# Redesigning a minibinder for a NusA-like protein, round by round

The target is the NusA-like transcription termination signal-binding factor from Candidatus Woesearchaeota archaeon, possibly a single domain of it.

Target sequence: MVIKLNADTIFQMRLFRDITYVSCTDCFQVNNTLIFVTKKGDVGKAIGPQGRNIKTLRDKTNKNIKILEQSADCCSLIKNYLFPIKPKNCELVDQDGRQTAQIEFNSSRERRYLLDNQQRGLKELKEIVARYYSAVKDIRIL

Starting binder: MKYTEEEKEEIKEKKFKELLNVKTEKEFEEIALEMLDAFPVGDKSYQEAYNLIEWAWAKFKAR

Predicted structure:
Amino acid sequence: MVIKLNADTIFQMRLFRDITYVSCTDCFQVNNTLIFVTKKGDVGKAIGPQGRNIKTLRDKTNKNIKILEQSADCCSLIKNYLFPIKPKNCELVDQDGRQTAQIEFNSSRERRYLLDNQQRGLKELKEIVARYYSAVKDIRIL
Amino acid sequence: MKYTEEEKEEIKEKKFKELLNVKTEKEFEEIALEMLDAFPVGDKSYQEAYNLIEWAWAKFKAR
């Protein structure tokens, strides 16, 4: 995985480490949400007791903060993004090197977390997936 | 759903305390979804609730 760094990213990753005492492996922004990717097991440490670290990060950046656990594959990343929602199924469908991630939910209620507000969640998830898995060209909700 | 900012903070605090006291993973998931359902996906409180849920989950797993 190749992470593109710029001055804002370096500053925000350093700020994250200074506040949380956890190193993030990536940092990027989608709309008004600043996403920090951490290693397995570090999410709780990064958030801090009762969310104090997240509150400090939010106060200093004036952005929503999301901590995302690093993942070994696309469907694991999608499942981490969806927590606490557990999809019924997530799989990649491959056609001539073009992959589509297909997500099946247990209910219409759960689908709304991606589809409500003009698909804000789905658009955000597509940007995250596109950053890490270039072969995945689309995400479909069954 | 129209909550005042004060009401949103009260909902988050109440649900967060409930999450810290759950006994089973299923109970945790039910309360977490109730907490998120109180706020529109694009709302500031939705993201804050999500972060509180993640912290509470880390505590639950550590038990």

Every structure and binding outcome here comes from computation, not experiment.

## Round 1: E54R

E54R against the parent, our starting binder: predicted binding is about the same. In the binder's third helix, glutamate rests against target V43, I47 and F83. Arginine gives up V43 and adds a salt bridge to target E69. Losses elsewhere, including binder Y50's contact with target K66, may cancel that gain. The parent stays.

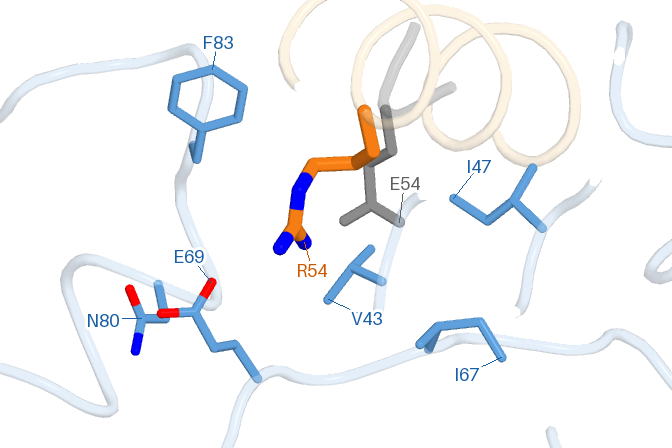
E54R near target V43, I47, E69 and F83, with the old side chain gray, the new one orange and target residues blue. Only one of the repeated predictions is pictured each time, with dashes for its possible hydrogen bonds; the text follows the consensus of the predictions, so the two can differ.

## Round 2: Y50D

Y50D is predicted to stabilize the complex. This third-helix tyrosine touches target K66 and F83 and hydrogen-bonds to K66 and the backbone of N80 and F83. Aspartate trades all that for a salt bridge with K66, suggesting that a compact negative charge suits the spot better than a ring.

Elsewhere, binder V41 gains a backbone hydrogen bond to target N117, while binder L33 loses one to target Y113. This design becomes the parent.

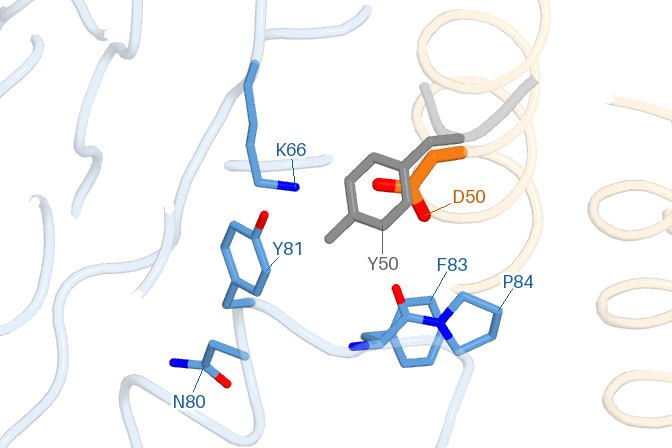
Y50D with target K66, N80 and F83.

## Round 3: F16Y + E54R + W55E

The F16Y + E54R + W55E variant's affinity is estimated to be far higher than the parent's. In the first helix, the new hydroxyl of binder Y16 hydrogen-bonds to the backbone of target Q50. Binder E55 lies along target G44, I47, G48 and P49 as tryptophan does, though without its hydrogen bond to G48.

Binder R54 now hydrogen-bonds to the backbone of target N80, Y81 and F83, where carbonyl oxygens are natural partners for arginine. It does not do this in round 1, so removing binder Y50 may have freed the site. Binder F28, L33 and Q47 gain contacts too. No single replacement can claim the credit, and all three carry forward.

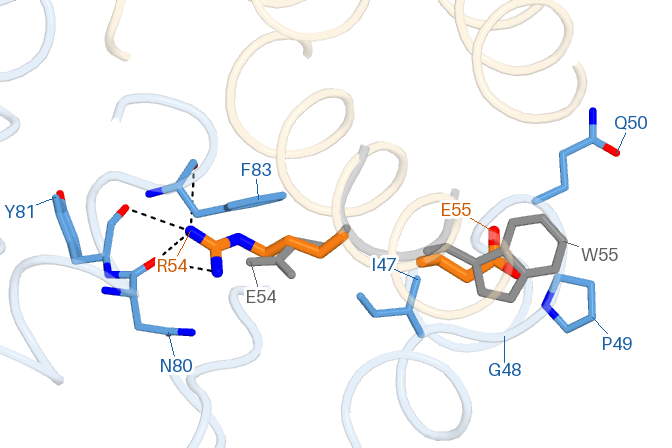
W55E and E54R with target I47, G48, P49, N80, Y81 and F83.

## Round 4: E29R

With E29R, binding is expected to stay level. This second-helix position loses its salt bridge to target K86, but arginine reaches target F83 and hydrogen-bonds to the backbone of P84. It looks like an even trade, and the parent stays.

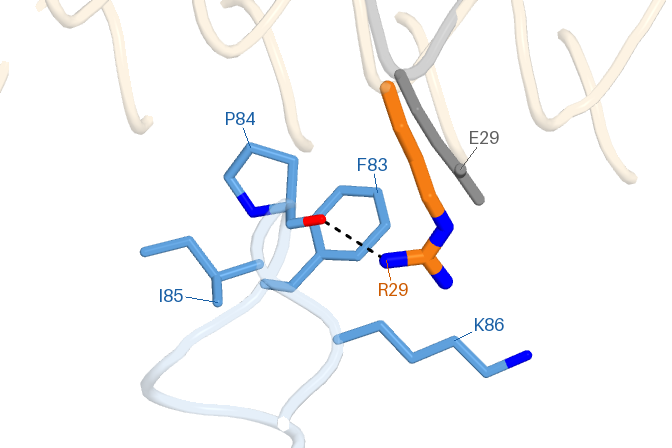
E29R with target F83, P84 and K86.

## Round 5: E29R + S45A + N51H

E29R + S45A + N51H against the parent: predicted binding is weaker. Binder R29 again swaps its salt bridge for a backbone bond, and position 45 has no lasting target contact either way. In the third helix, H51 keeps asparagine's hydrogen bond to the target I65 backbone but loses touch with target I47. Binder Y16 and Q47 also lose hydrogen bonds.

Since E29R alone is neutral, the bulkier histidine is a plausible cause, but it is not tested alone. None is kept.

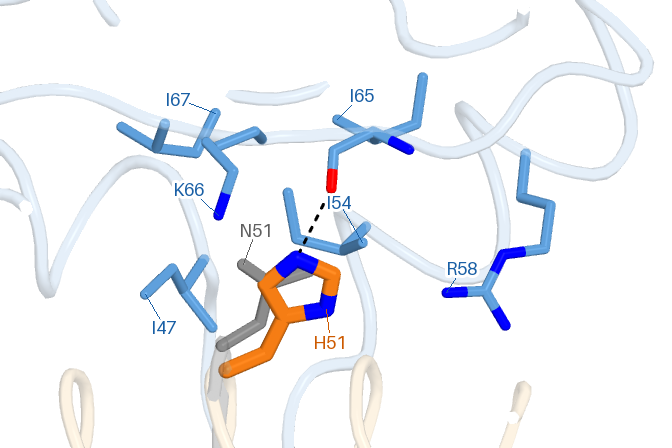
N51H with target I47, I54 and I65.

## Round 6: E29R + Q47E + A58S

E29R + Q47E + A58S is predicted to leave the complex about as stable as before. Binder R29 behaves as in round 4. Binder Q47 touches target I65 and hydrogen-bonds to K66; glutamate keeps only K66, now as a salt bridge. Binder D50 already pairs with that lysine, so another acid may add little. Binder position 58 only grazes target G44 either way. The parent stays.

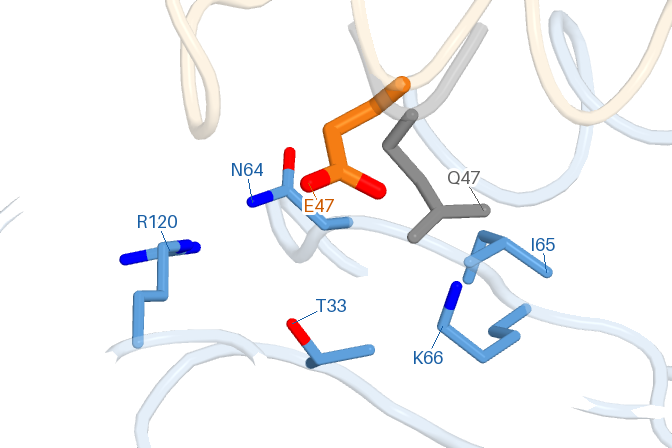
Q47E with target I65 and K66.

## Round 7: V41S + N51P + F60L

The V41S + N51P + F60L variant's affinity is estimated to be far lower than the parent's. Binder V41, in a loop, sits against target D116 and R120 and makes a backbone bond to N117; serine hardly reaches the target. Binder P51 loses the hydrogen bond to target I65, and proline can also distort a helix. Binder position 60 has no lasting target contact.

Either V41S or N51P could explain the drop, and all three are discarded.

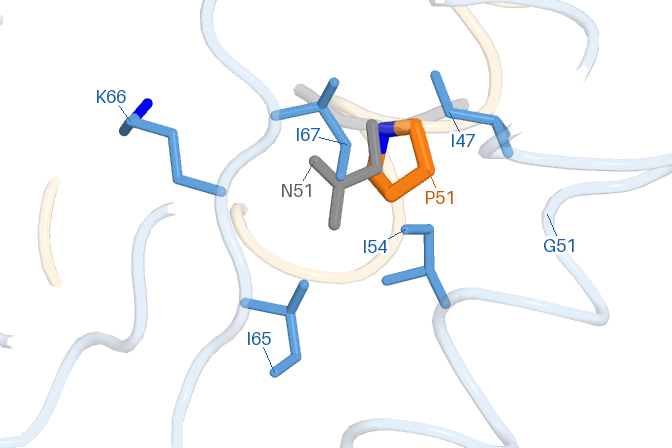
N51P with target I47, I54 and I65.

## Round 8: E55S

With E55S, binding is expected to decrease. The binder's glutamate spans target G44, I47, G48 and P49, whereas serine reaches only I47. Binder Y16 also loses its hydrogen bond to target Q50. Serine seems too short to cover this surface, so E55 stays.

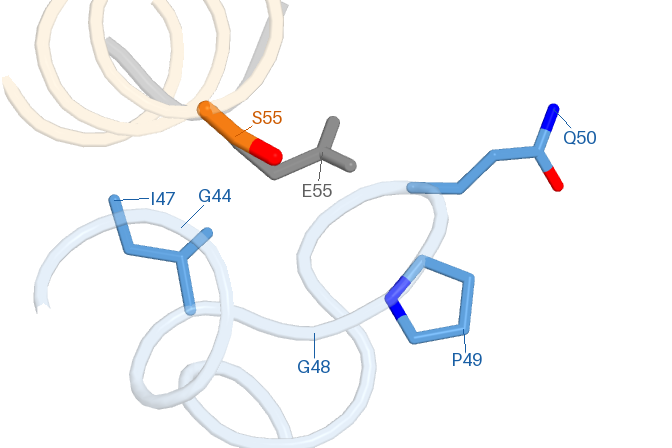
E55S with target G44, I47, G48 and P49.

## Round 9: L33F + K44A + L52I

L33F + K44A + L52I against the parent: predicted binding is equivalent. Binder F33 touches target P84 and I85 just as leucine does, and binder I52 keeps the contact with target Q50. Binder position 44 only brushes target R58 and N64 either way. With these partners unchanged, a tie makes sense, and the parent stays.

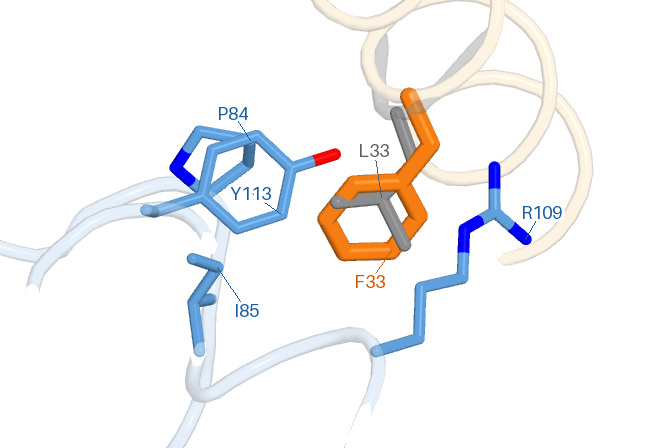
L33F with target P84 and I85.

## Round 10: E55T

E55T is predicted to destabilize the complex greatly. Like serine, threonine reaches only target I47, and binder Y16 again loses its hydrogen bond. Binder L33 also slips off target P84. Short reach fits both results, and threonine's branched shape, awkward in a helix, may deepen the loss. E55 stays.

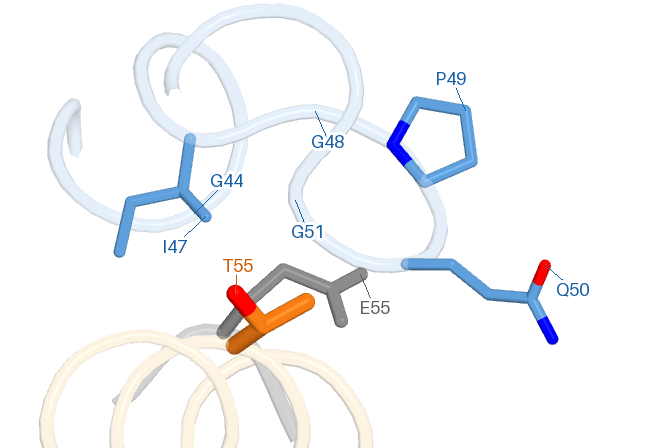
E55T with target G44, I47, G48 and P49.

## Round 11: R54M

The R54M variant's affinity is estimated to be lower than the parent's. Methionine nestles among target V43, I47, I67 and F83, but cannot make arginine's hydrogen bonds to the target backbone. Binder F28, L33 and Q47 lose their round 3 gains too. Hydrophobic contact appears to be a poor substitute, so R54 stays.

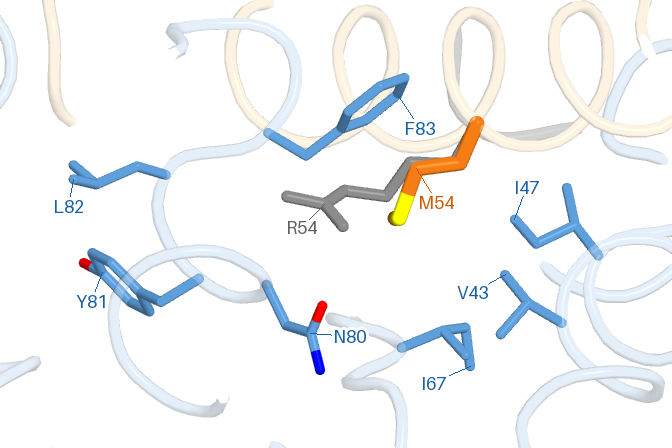
R54M with target V43, I47, I67, N80, Y81 and F83.

## Round 12: R54Q

With R54Q, binding is expected to decrease. Glutamine touches target V43, I47 and F83 and hydrogen-bonds to the backbone of I67, but misses the N80, Y81 and F83 backbone. The same binder contacts vanish elsewhere as with methionine. Polarity alone seems insufficient without arginine's reach and charged tip, and R54 stays.

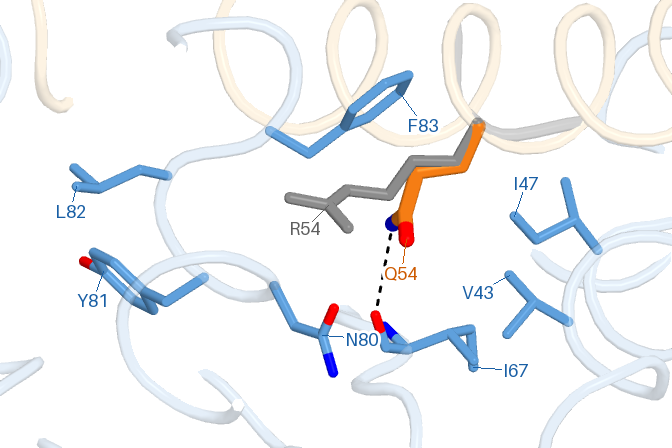
R54Q with target I67, N80, Y81 and F83.

## Round 13: K44E

K44E against the parent: predicted binding is about the same. This third-helix lysine only skims target R58 and N64, while glutamate forms a salt bridge with R58. Binder E48 already pairs with that arginine, which may be why the new bridge brings no clear gain. The parent stays.

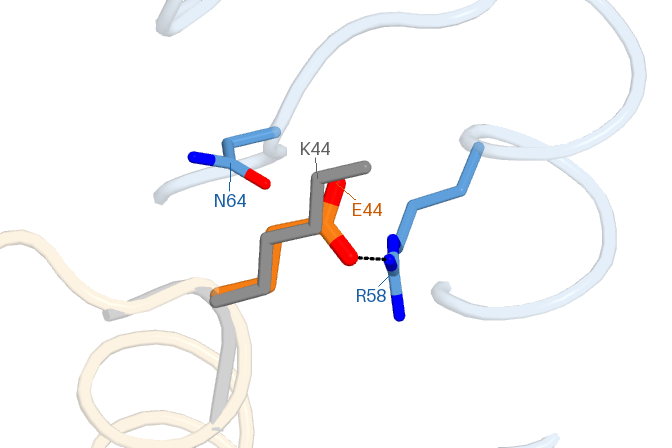
K44E with target R58 and N64.

## Round 14: L52I

L52I alone is predicted to leave the complex's stability essentially unchanged. Both of these similarly sized side chains rest against target Q50. Binder E55 picks up a hydrogen bond to that residue's backbone, as it does in round 9, without evident benefit. L52 stays.

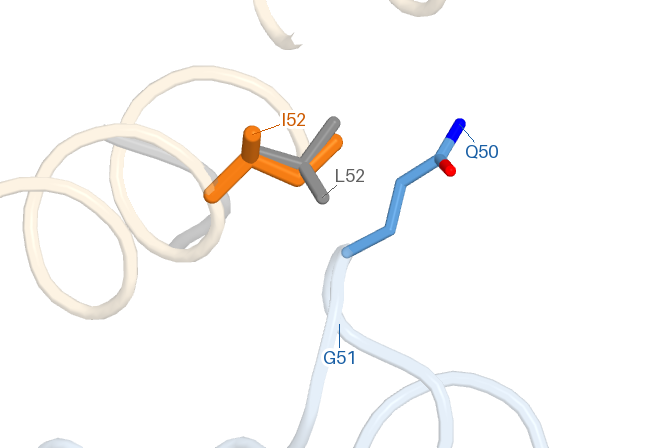
L52I with target Q50 and G51.

## Round 15: Q47M

The Q47M variant's affinity is estimated to be close to the parent's. The binder side chain leaves target I65 and K66, giving up its hydrogen bond, and settles against target T33 and N64. The new contacts may make up for the old. The parent stays.

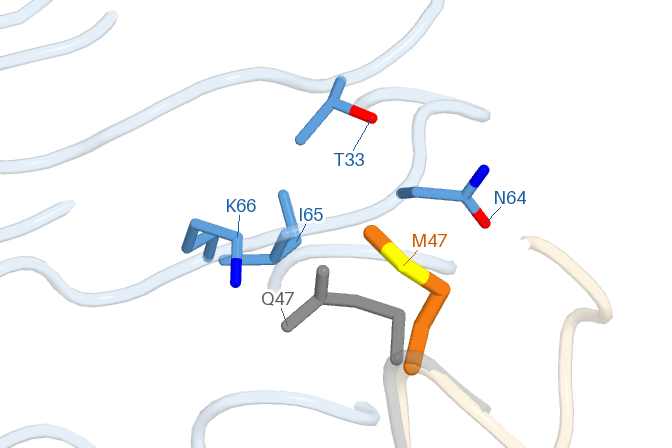
Q47M with target T33, N64, I65 and K66.

## Round 16: D37Y

With D37Y, binding is expected to decrease. In the binder's second helix, aspartate forms a salt bridge with target R109 and a hydrogen bond with Y113. Tyrosine merely leans on R109, and binder F28 and Q47 lose contacts as well. The site appears to prefer a small acid, so D37 stays.

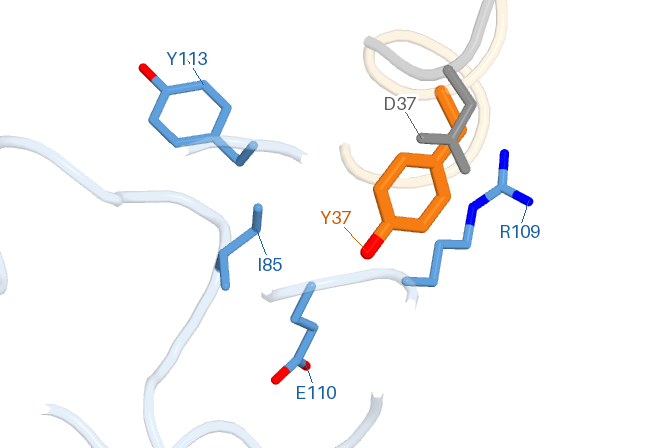
D37Y with target R109 and Y113.

## Round 17: E13Q

E13Q against the parent: predicted binding is equivalent. This first-helix glutamate only grazes target Q50, and glutamine makes no lasting contact, so there seems little to lose. The parent stays.

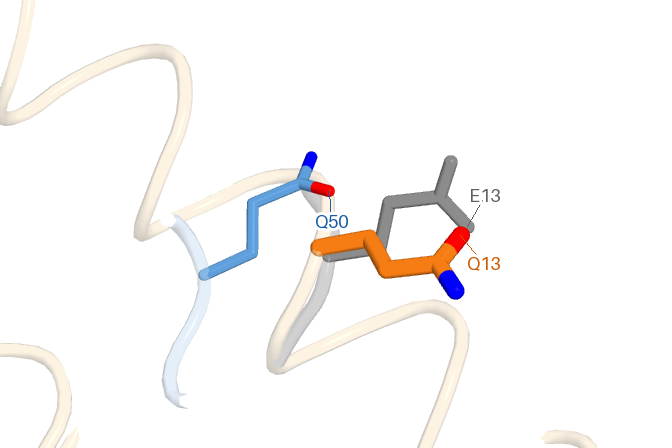
E13Q with target Q50.

## The best design

The best design is the round 3 parent, carrying F16Y + Y50D + E54R + W55E. It is predicted to bind far better than the starting binder, with a confidently modelled interface.

Final binder: MKYTEEEKEEIKEKKYKELLNVKTEKEFEEIALEMLDAFPVGDKSYQEADNLIREAWAKFKAR

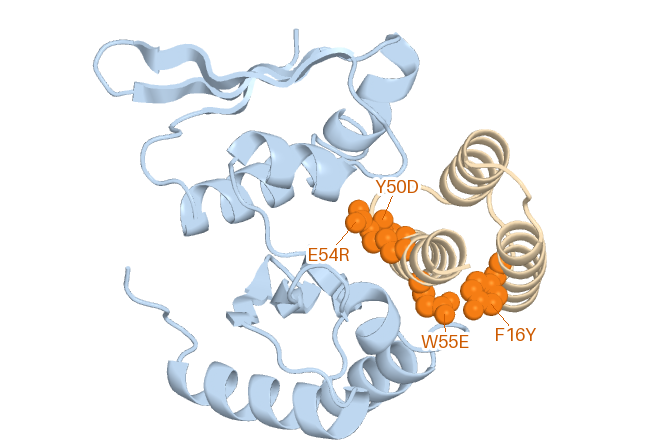
The final complex, with the target pale blue, the binder pale orange and side chains that differ from the start as orange spheres.

## What this target wants from a binder

The predictions favor a small acid at binder position 50, facing target K66, together with an arginine at 54 that reaches the backbone of target N80, Y81 and F83. They favor a side chain at binder 55 long enough to cover target G44, I47, G48 and P49, and an aspartate at 37 for target R109 and Y113.

Binder Y16, V41 and N51 hydrogen-bond to the target backbone and look worth keeping, though none is changed alone. Binder F28, A32, L33, L36 and W57 supply hydrophobic contact around target F83, P84 and I85. Binder positions 13, 29, 44, 47 and 52 tolerate the replacements tried, and extra salt bridges to already paired target residues bring no clear predicted gain.

The predictions argue against serine or threonine at binder 55, methionine or glutamine at 54, tyrosine at 37 or 50 and, less certainly, histidine or proline at 51.